The target is the NIF system FeS cluster assembly NifU C-terminal domain-containing protein from Pseudonocardiaceae.

Here is its sequence: MTPAAGARLGTLLATLLAGEHRRPAEELVRQLTDLYGDGLTRVVAALREHAPDLLDAIAADDVVTDLLVLHDLHPFGVAERVRLALERVGGDAGYLGLDGGVARVWLGGGCSGVPQSVVEAAVRDAAPEVTGVEFVTAFYQIGVGPPAGRAS

And here is the starting minibinder: RIATLRRGKELILTSEDKEEIIRFFRENLSEEQAETSSALLRDGVSPDIAYILFFLFYISQPQ

The two are predicted to dock like this:
């Protein structure tokens, strides 16, 4: 789908919604979106089960990405899902990476007031494959070259 | 991005979500189209339809 096609569809939809045919237009769009969304759900489920690497490759296409996102089916990687969850929480927090299934998150200033339990719940909900969440506080390192953990 | 602005299994648009979408319309569409589309959001068109309208104009923007 080209950018021009998106704009033409948007203009047509807005015109119909502003006019006397609003309810039929809403129902048509809803039914079409549901129909295609059901089909895409089945495609994504099959790819996730049998060919997850292929799903990732297909989801990288610009048009496919947008369609999958519309239907809440995009197979965002762990890092992206965690970043989005942290952004939604609204605190000053950042994703540092995944180590052995444990997501590492730094928390900025305490001014946000967001509890760690809220942040952890958001991360686990967005990335169920995460086995734990480790919080890293900002601190000053002086004359130390500590290992960055074991395996990273 | 579109995932950042709207996400989740329940389509709920807060007043802040609507204002962000209206800002997008104002910044990226013609004056006439932006006003028409913004008026629809203000008139309380259902959240799923509002999201689809936003999506259609969003994908029309340069990558």
């Amino acid at each position: 789908m080209t950018p021009a096609a998106g704009a033409r569809l948007g203009t047509l939809l807005a015109t119909l919604l502003a006019g006397e045919h609003r309810r039929p237009a809403e129902e048509l769009v809803r039914q079409l979106t549901d129909l295609y969304g059901d089909g895409l759900t089945r495609v994504v489920a099959a790819l996730r089960e049998h060919a997850p690497d292929l799903l990732d490759a297909i989801a990288a296409d610009d048009v496919v990405t947008d369609l999958l996102v519309l239907h809440d089916l995009h197979p965002f990687g762990v890092a992206e899902r965690v970043r989005l969850a942290l952004e939604r929480v609204g605190g000053d927090a950042g994703y540092l990476g995944l180590d052995g299934g444990v997501a590492r998150v730094w928390l900025g200033g305490g001014c946000s007031g967001v509890p760690q339990s809220v942040v952890e719940a958001a991360v686990r909900d967005a990335a169920p494959e995460v086995t734990g969440v480790e919080f890293v506080t900002a601190f000053y390192q002086i004359g130390v070259g500590p290992p960055a953990g074991r395996a990273s | 991005r579109i995932a950042t602005l709207r996400r989740g299994k329940e389509l709920i648009l807060t007043s802040e979500d609507k204002e962000e979408i209206i800002r997008f319309f104002r910044e990226n569409l013609s004056e006439e189209q932006a006003e028409t589309s913004s008026a629809l959001l203000r008139d309380g068109v259902s959240p799923d339809i509002a999201y689809i309208l936003f999506f259609l104009f969003y994908i029309s923007q340069p990558q």

Every structure and outcome we discuss is a computer prediction, not a laboratory measurement.

We begin with T4P, in the binder's first helix. Predicted affinity increases greatly. The starting binder has no reliable placement, whereas this variant settles with its P4 against target D72. Proline restricts the backbone, so it may steady the start of the helix. This becomes the working design, which we build on and compare against.

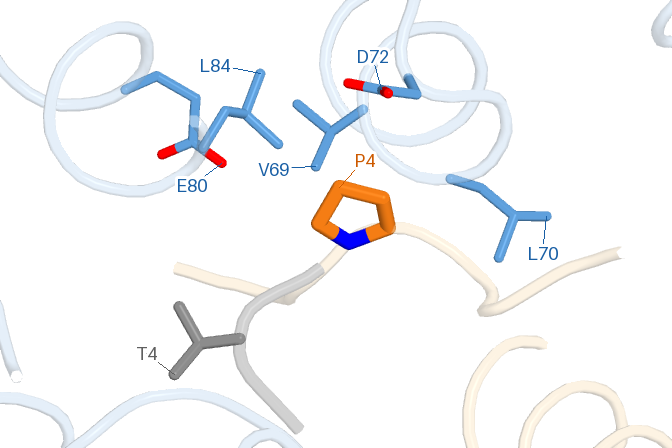
T4P is overlaid on the new pose near target L70 and D72, with the old side chain gray, the new one orange and target residues blue. Only one of the repeated predictions is pictured each time, with dashes for its possible hydrogen bonds; some don't hold up in repeat predictions, and the text doesn't count them.

Next come F24W in helix 2, V45I in a loop and I59V in helix 4. The modelled interaction gets weaker, so we keep none of them. Binder position 24 has no lasting contact either way. Position 45 keeps target R22 but loses L17, and position 59 keeps target D66 but loses G6. Either loss of packing could contribute.

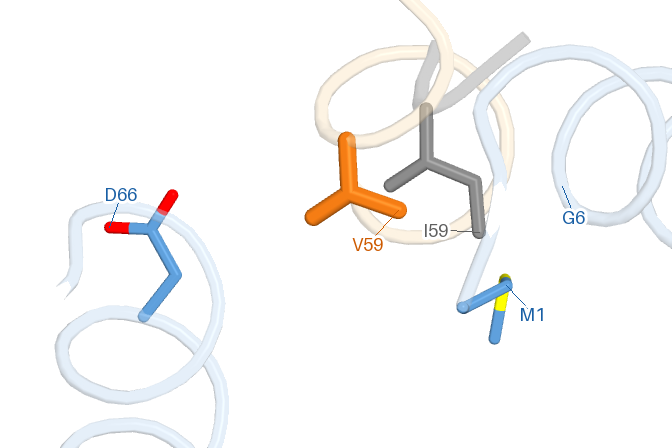
I59V is shown with target M1, G6 and D66.

Now take A39S in helix 3, S46E in the following loop and L56F in helix 4. Predicted affinity increases. Binder position 39 makes no steady contact. E46 keeps a backbone hydrogen bond to target E26 and, despite sitting near that like charge, adds a salt bridge to target R30. The larger F56 retains target L9 and G10 and also reaches L13. Both gains plausibly help, and all three replacements enter the working design.

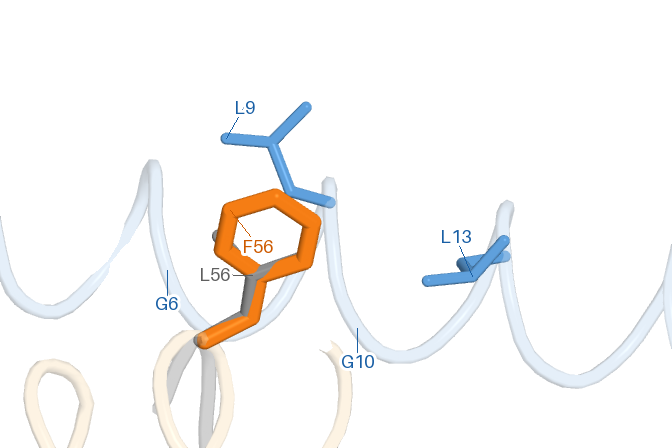
L56F is shown with target L9, G10 and L13.

With D48E, I52Q and F56L, all in helix 4, the modelled interaction gets much weaker. Binder E48 preserves the salt bridge to target R30, and Q52 still meets target V29 and T33, adding a hydrogen bond to the latter. But L56 loses target L13. That loss, or a polar amide beside a valine, may outweigh the new bond.

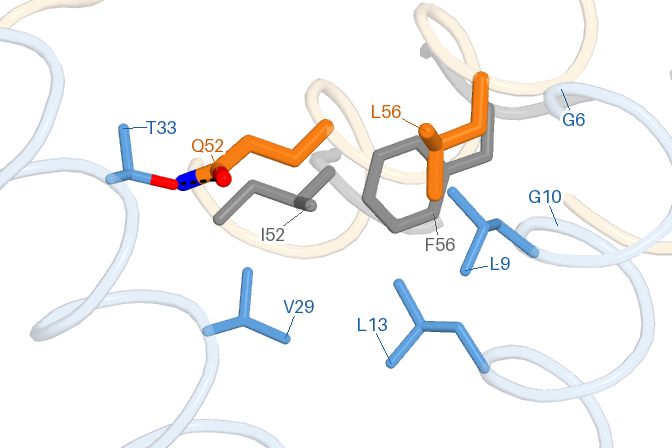
F56L and I52Q appear with target L9, L13, V29 and T33.

In the same helix, I49T, F56Y and F57L together decrease predicted affinity sharply. Beforehand, binder I49 nestles among target L17, E26, V29 and R30, while both phenylalanines meet target G10. Afterwards, the binder cannot be placed reliably. Burying new hydroxyl groups may be costly, though we cannot separate the replacements.

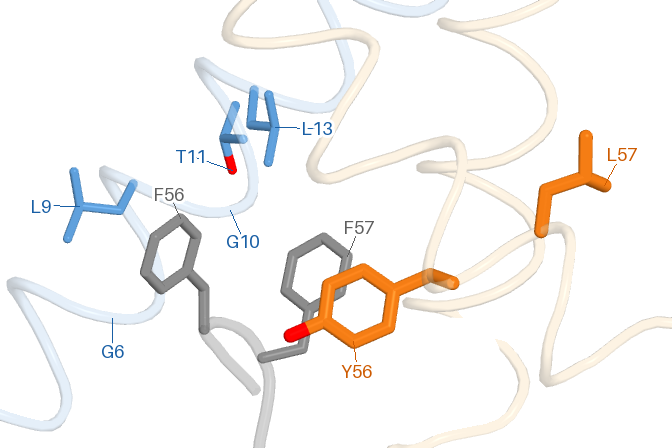
F56Y and F57L are overlaid on the earlier pose near target L9, G10 and L13.

What about I2L, L40M and D48Q, in helices 1, 3 and 4? The modelled interaction gets far weaker. Binder M40 keeps target A14, L17 and A18, but neutral Q48 forfeits the salt bridge to target R30, and position 2 leaves target D66, V69 and L70. The binder shifts, and its P4 and L5 lose their contacts too. A new salt bridge from binder R6 to target D72 apparently cannot compensate.

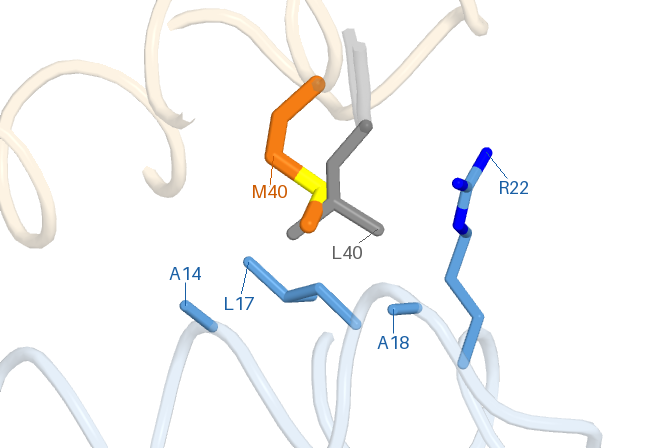
L40M appears with target A14, L17 and A18.

Consider L53F alone, in helix 4. Predicted affinity decreases steeply. The leucine fits against target G10, L13 and A14, while the variant finds no dependable binding position. Both side chains are hydrophobic, so the ring's size or shape is the likely problem.

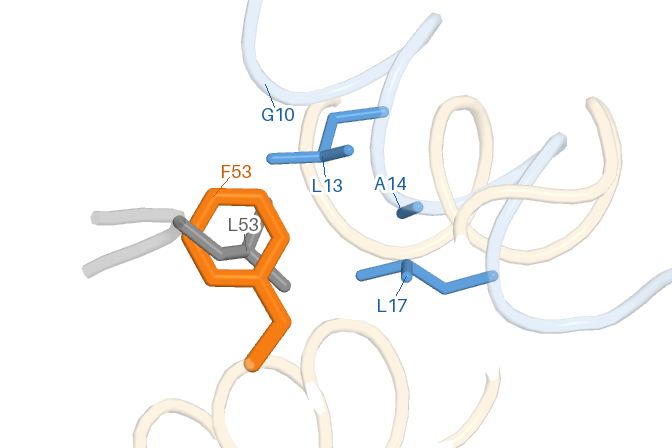
L53F is overlaid on the earlier pose near target G10, L13 and A14.

One turn away, I49A makes the modelled interaction much weaker. No clear docking arrangement remains. Alanine is probably too small to fill the space that isoleucine occupies among target L17, E26, V29 and R30.

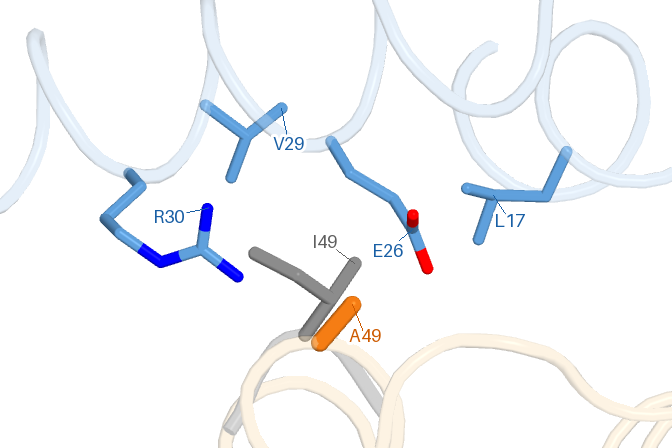
I49A is overlaid on the earlier pose near target L17, E26, V29 and R30.

For F55Q, also in helix 4, predicted affinity decreases. The ring covers target D66, L67 and L70, and glutamine keeps only L70. The binder moves, and its I2 loses target D66, V69 and L70, suggesting that the ring helps hold helix 1 against this patch.

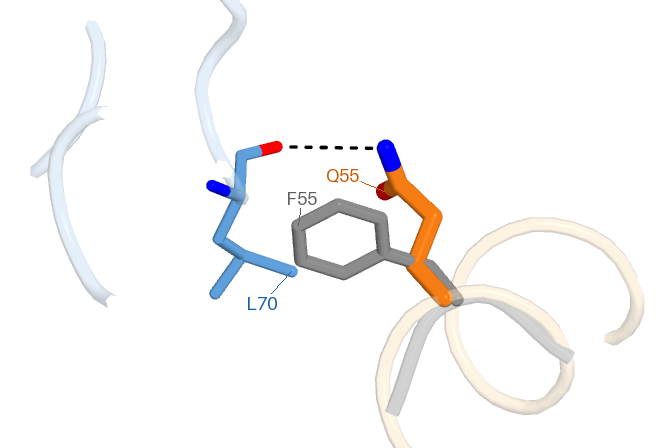
F55Q is overlaid on the new pose beside target L70.

Over in helix 1, L5Y leaves predicted affinity about the same. Tyrosine still touches target L70 and adds T33, but the backbone hydrogen bond to L70 disappears, and binder I2 loses its contacts as the pose shifts. Gains may offset losses, and we keep leucine.

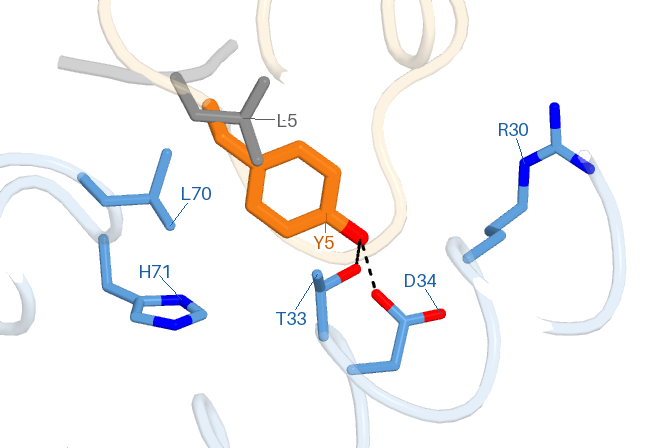
L5Y is overlaid on the new pose near target T33 and L70.

Then there is the loop replacement E46Q. The modelled interaction is essentially unchanged. The backbone bond to target E26 survives, while the salt bridge to target R30 becomes a hydrogen bond. Relief from repulsion by target E26 may balance that trade. Glutamate stays.

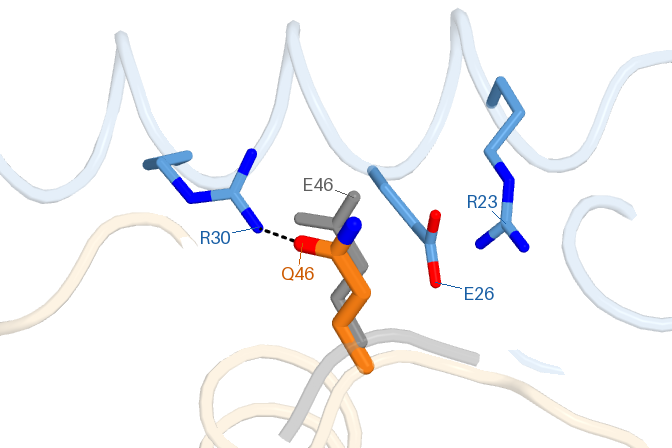
E46Q is shown with target R23, E26 and R30.

Combine E46I, I49F and F56I, and predicted affinity decreases greatly. The original residues span the target from R30 to L9, and the variant has no trustworthy placement. Losing a salt bridge while reshaping two packed side chains could explain it, but none can be singled out.

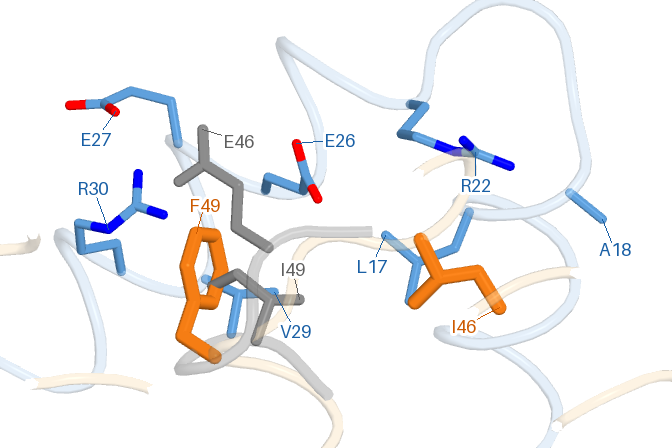
I49F and E46I are overlaid on the earlier pose near target L17, E26 and R30.

Now consider S37A, in helix 3. The modelled interaction gets much stronger. Neither side chain steadily touches the target, so direct contacts do not explain this. Elsewhere, binder R1 gains a salt bridge to target D66, I2 trades target D66 and L70 for F76, L5 gains target V69, and P4 leaves target D72. Alanine favors helices and may subtly adjust the binder's fold. S37A joins the working design.

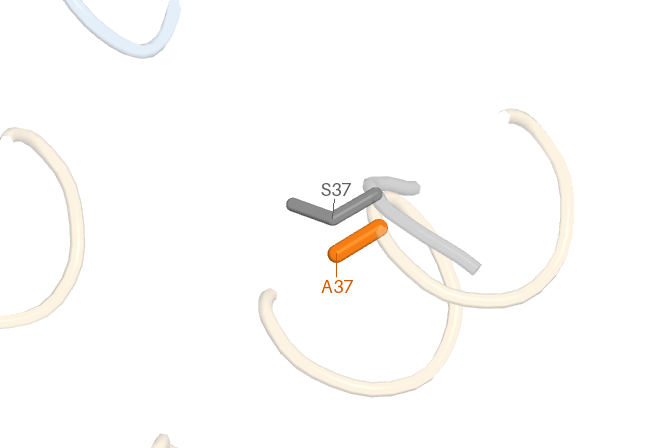
S37A is shown with no target residue near enough to draw.

We return to F56L, this time alone. Predicted affinity decreases sharply. Leucine keeps target M1, L9 and G10 but loses L13. The binder shifts, gaining scattered contacts while its R1 and I2 lose theirs. This isolates the value of phenylalanine, which probably lies in its reach to target L13.

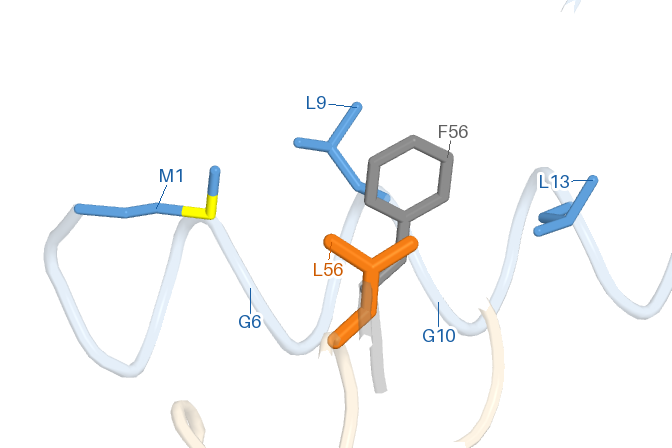
F56L is overlaid on the new pose near target M1, L9, G10 and L13.

With R6Q, in helix 1, predicted affinity holds roughly steady. Glutamine lies against target F76 and L84 just as arginine does, so the positive charge appears dispensable. The working design keeps arginine.

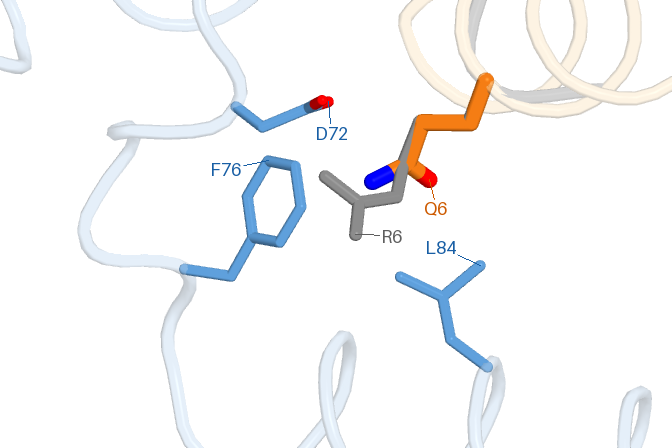
R6Q appears with target D72, F76 and L84.

Near the end of helix 4, I59T makes little difference to the modelled interaction. Threonine keeps target M1 and exchanges G6 for D66. This spot seems to accept a small polar group, though we do not carry it forward.

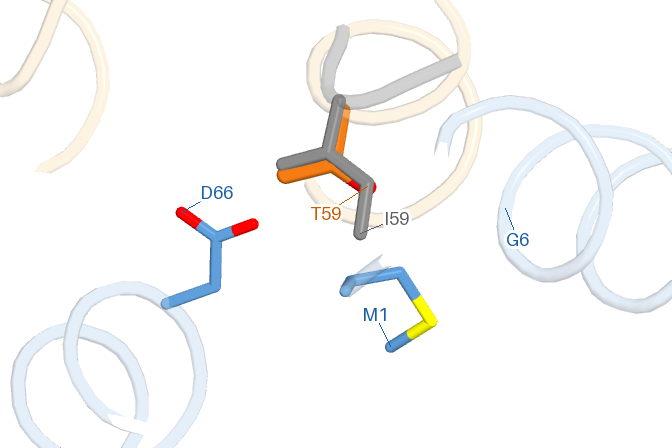
I59T appears with target M1, G6 and D66.

How about I49H? The modelled interaction gets far weaker, and the binder has no well-defined placement. A flat, polar ring is probably a poor substitute for isoleucine against the hydrophobic target residues L17 and V29.

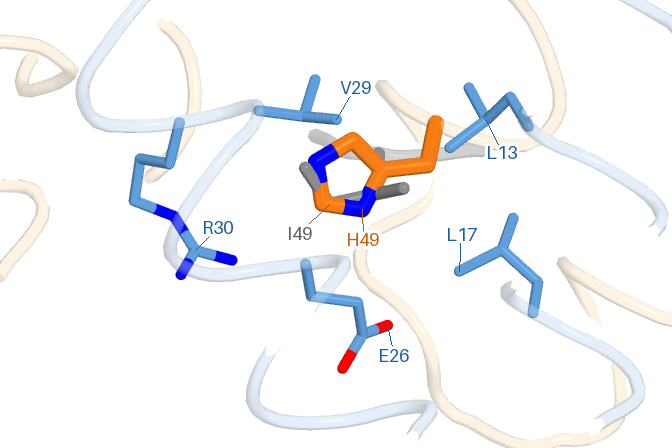
I49H is overlaid on the earlier pose near target L17, E26, V29 and R30.

Back in helix 1, R6M decreases predicted affinity greatly. Methionine loses target F76 and L84, and the binder shifts, breaking its R1 and I2 contacts while its Y51 picks up target L70. Since glutamine is tolerated, a polar tip may matter more than charge, although the contacts do not show why.

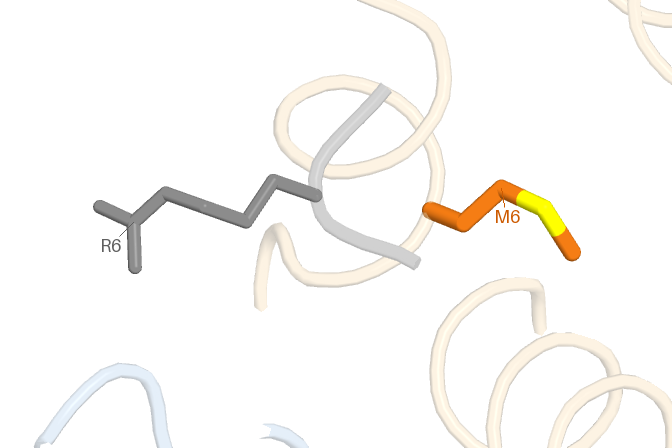
R6M is overlaid on the new pose, with no target residue near enough to draw.

Take L40F, D48I and S60R together. The modelled interaction gets much weaker, with no convincing bound arrangement. In the working design, L40 meets target A14, L17 and A18, D48 pairs with target R30, and S60 sits against target G6 and A7. Crowding at either packing site, or the lost charge, could be responsible.

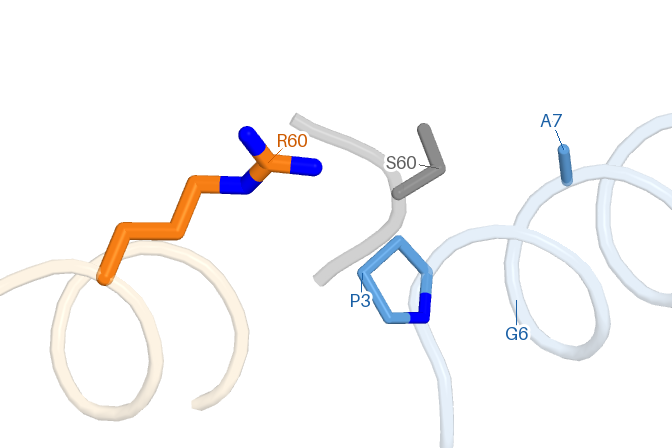
S60R is overlaid on the earlier pose near target P3, G6 and A7.

The best design overall therefore carries T4P, S37A, A39S, S46E and L56F. Its interface is confidently modelled, and its predicted affinity is far above that of the start.

Here is its sequence: RIAPLRRGKELILTSEDKEEIIRFFRENLSEEQAETASSLLRDGVEPDIAYILFFFFYISQPQ

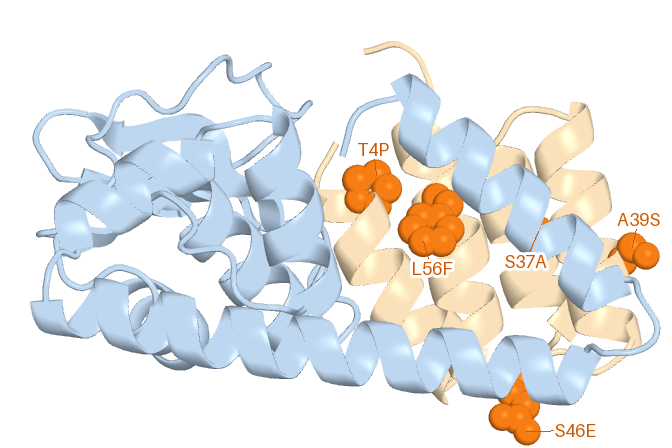
The whole final complex has the target in pale blue, the binder in pale orange and side chains that differ from the start as orange spheres.

So what does this target want? The predictions favor a closely fitted hydrophobic face on binder helix 4: isoleucine at 49 against target L17 and V29, leucine at 53 against target L13 and A14, phenylalanine at 55 against target L70, and phenylalanine at 56 reaching target L13. They disfavor alanine or histidine at 49, phenylalanine at 53, glutamine at 55 and leucine at 56.

Around that face, the favored design has aliphatic L40 and I52, a small S60 and an acidic D48 facing target R30, although none of these is tested alone. Binder position 46 accepts glutamate or glutamine, and 59 accepts isoleucine or threonine.

The predictions also favor keeping helix 1 against target V69, F76 and L84, with proline at binder position 4 and arginine or glutamine, rather than methionine, at 6. And they strongly favor alanine over serine at binder position 37, even though it has no steady contact with the target.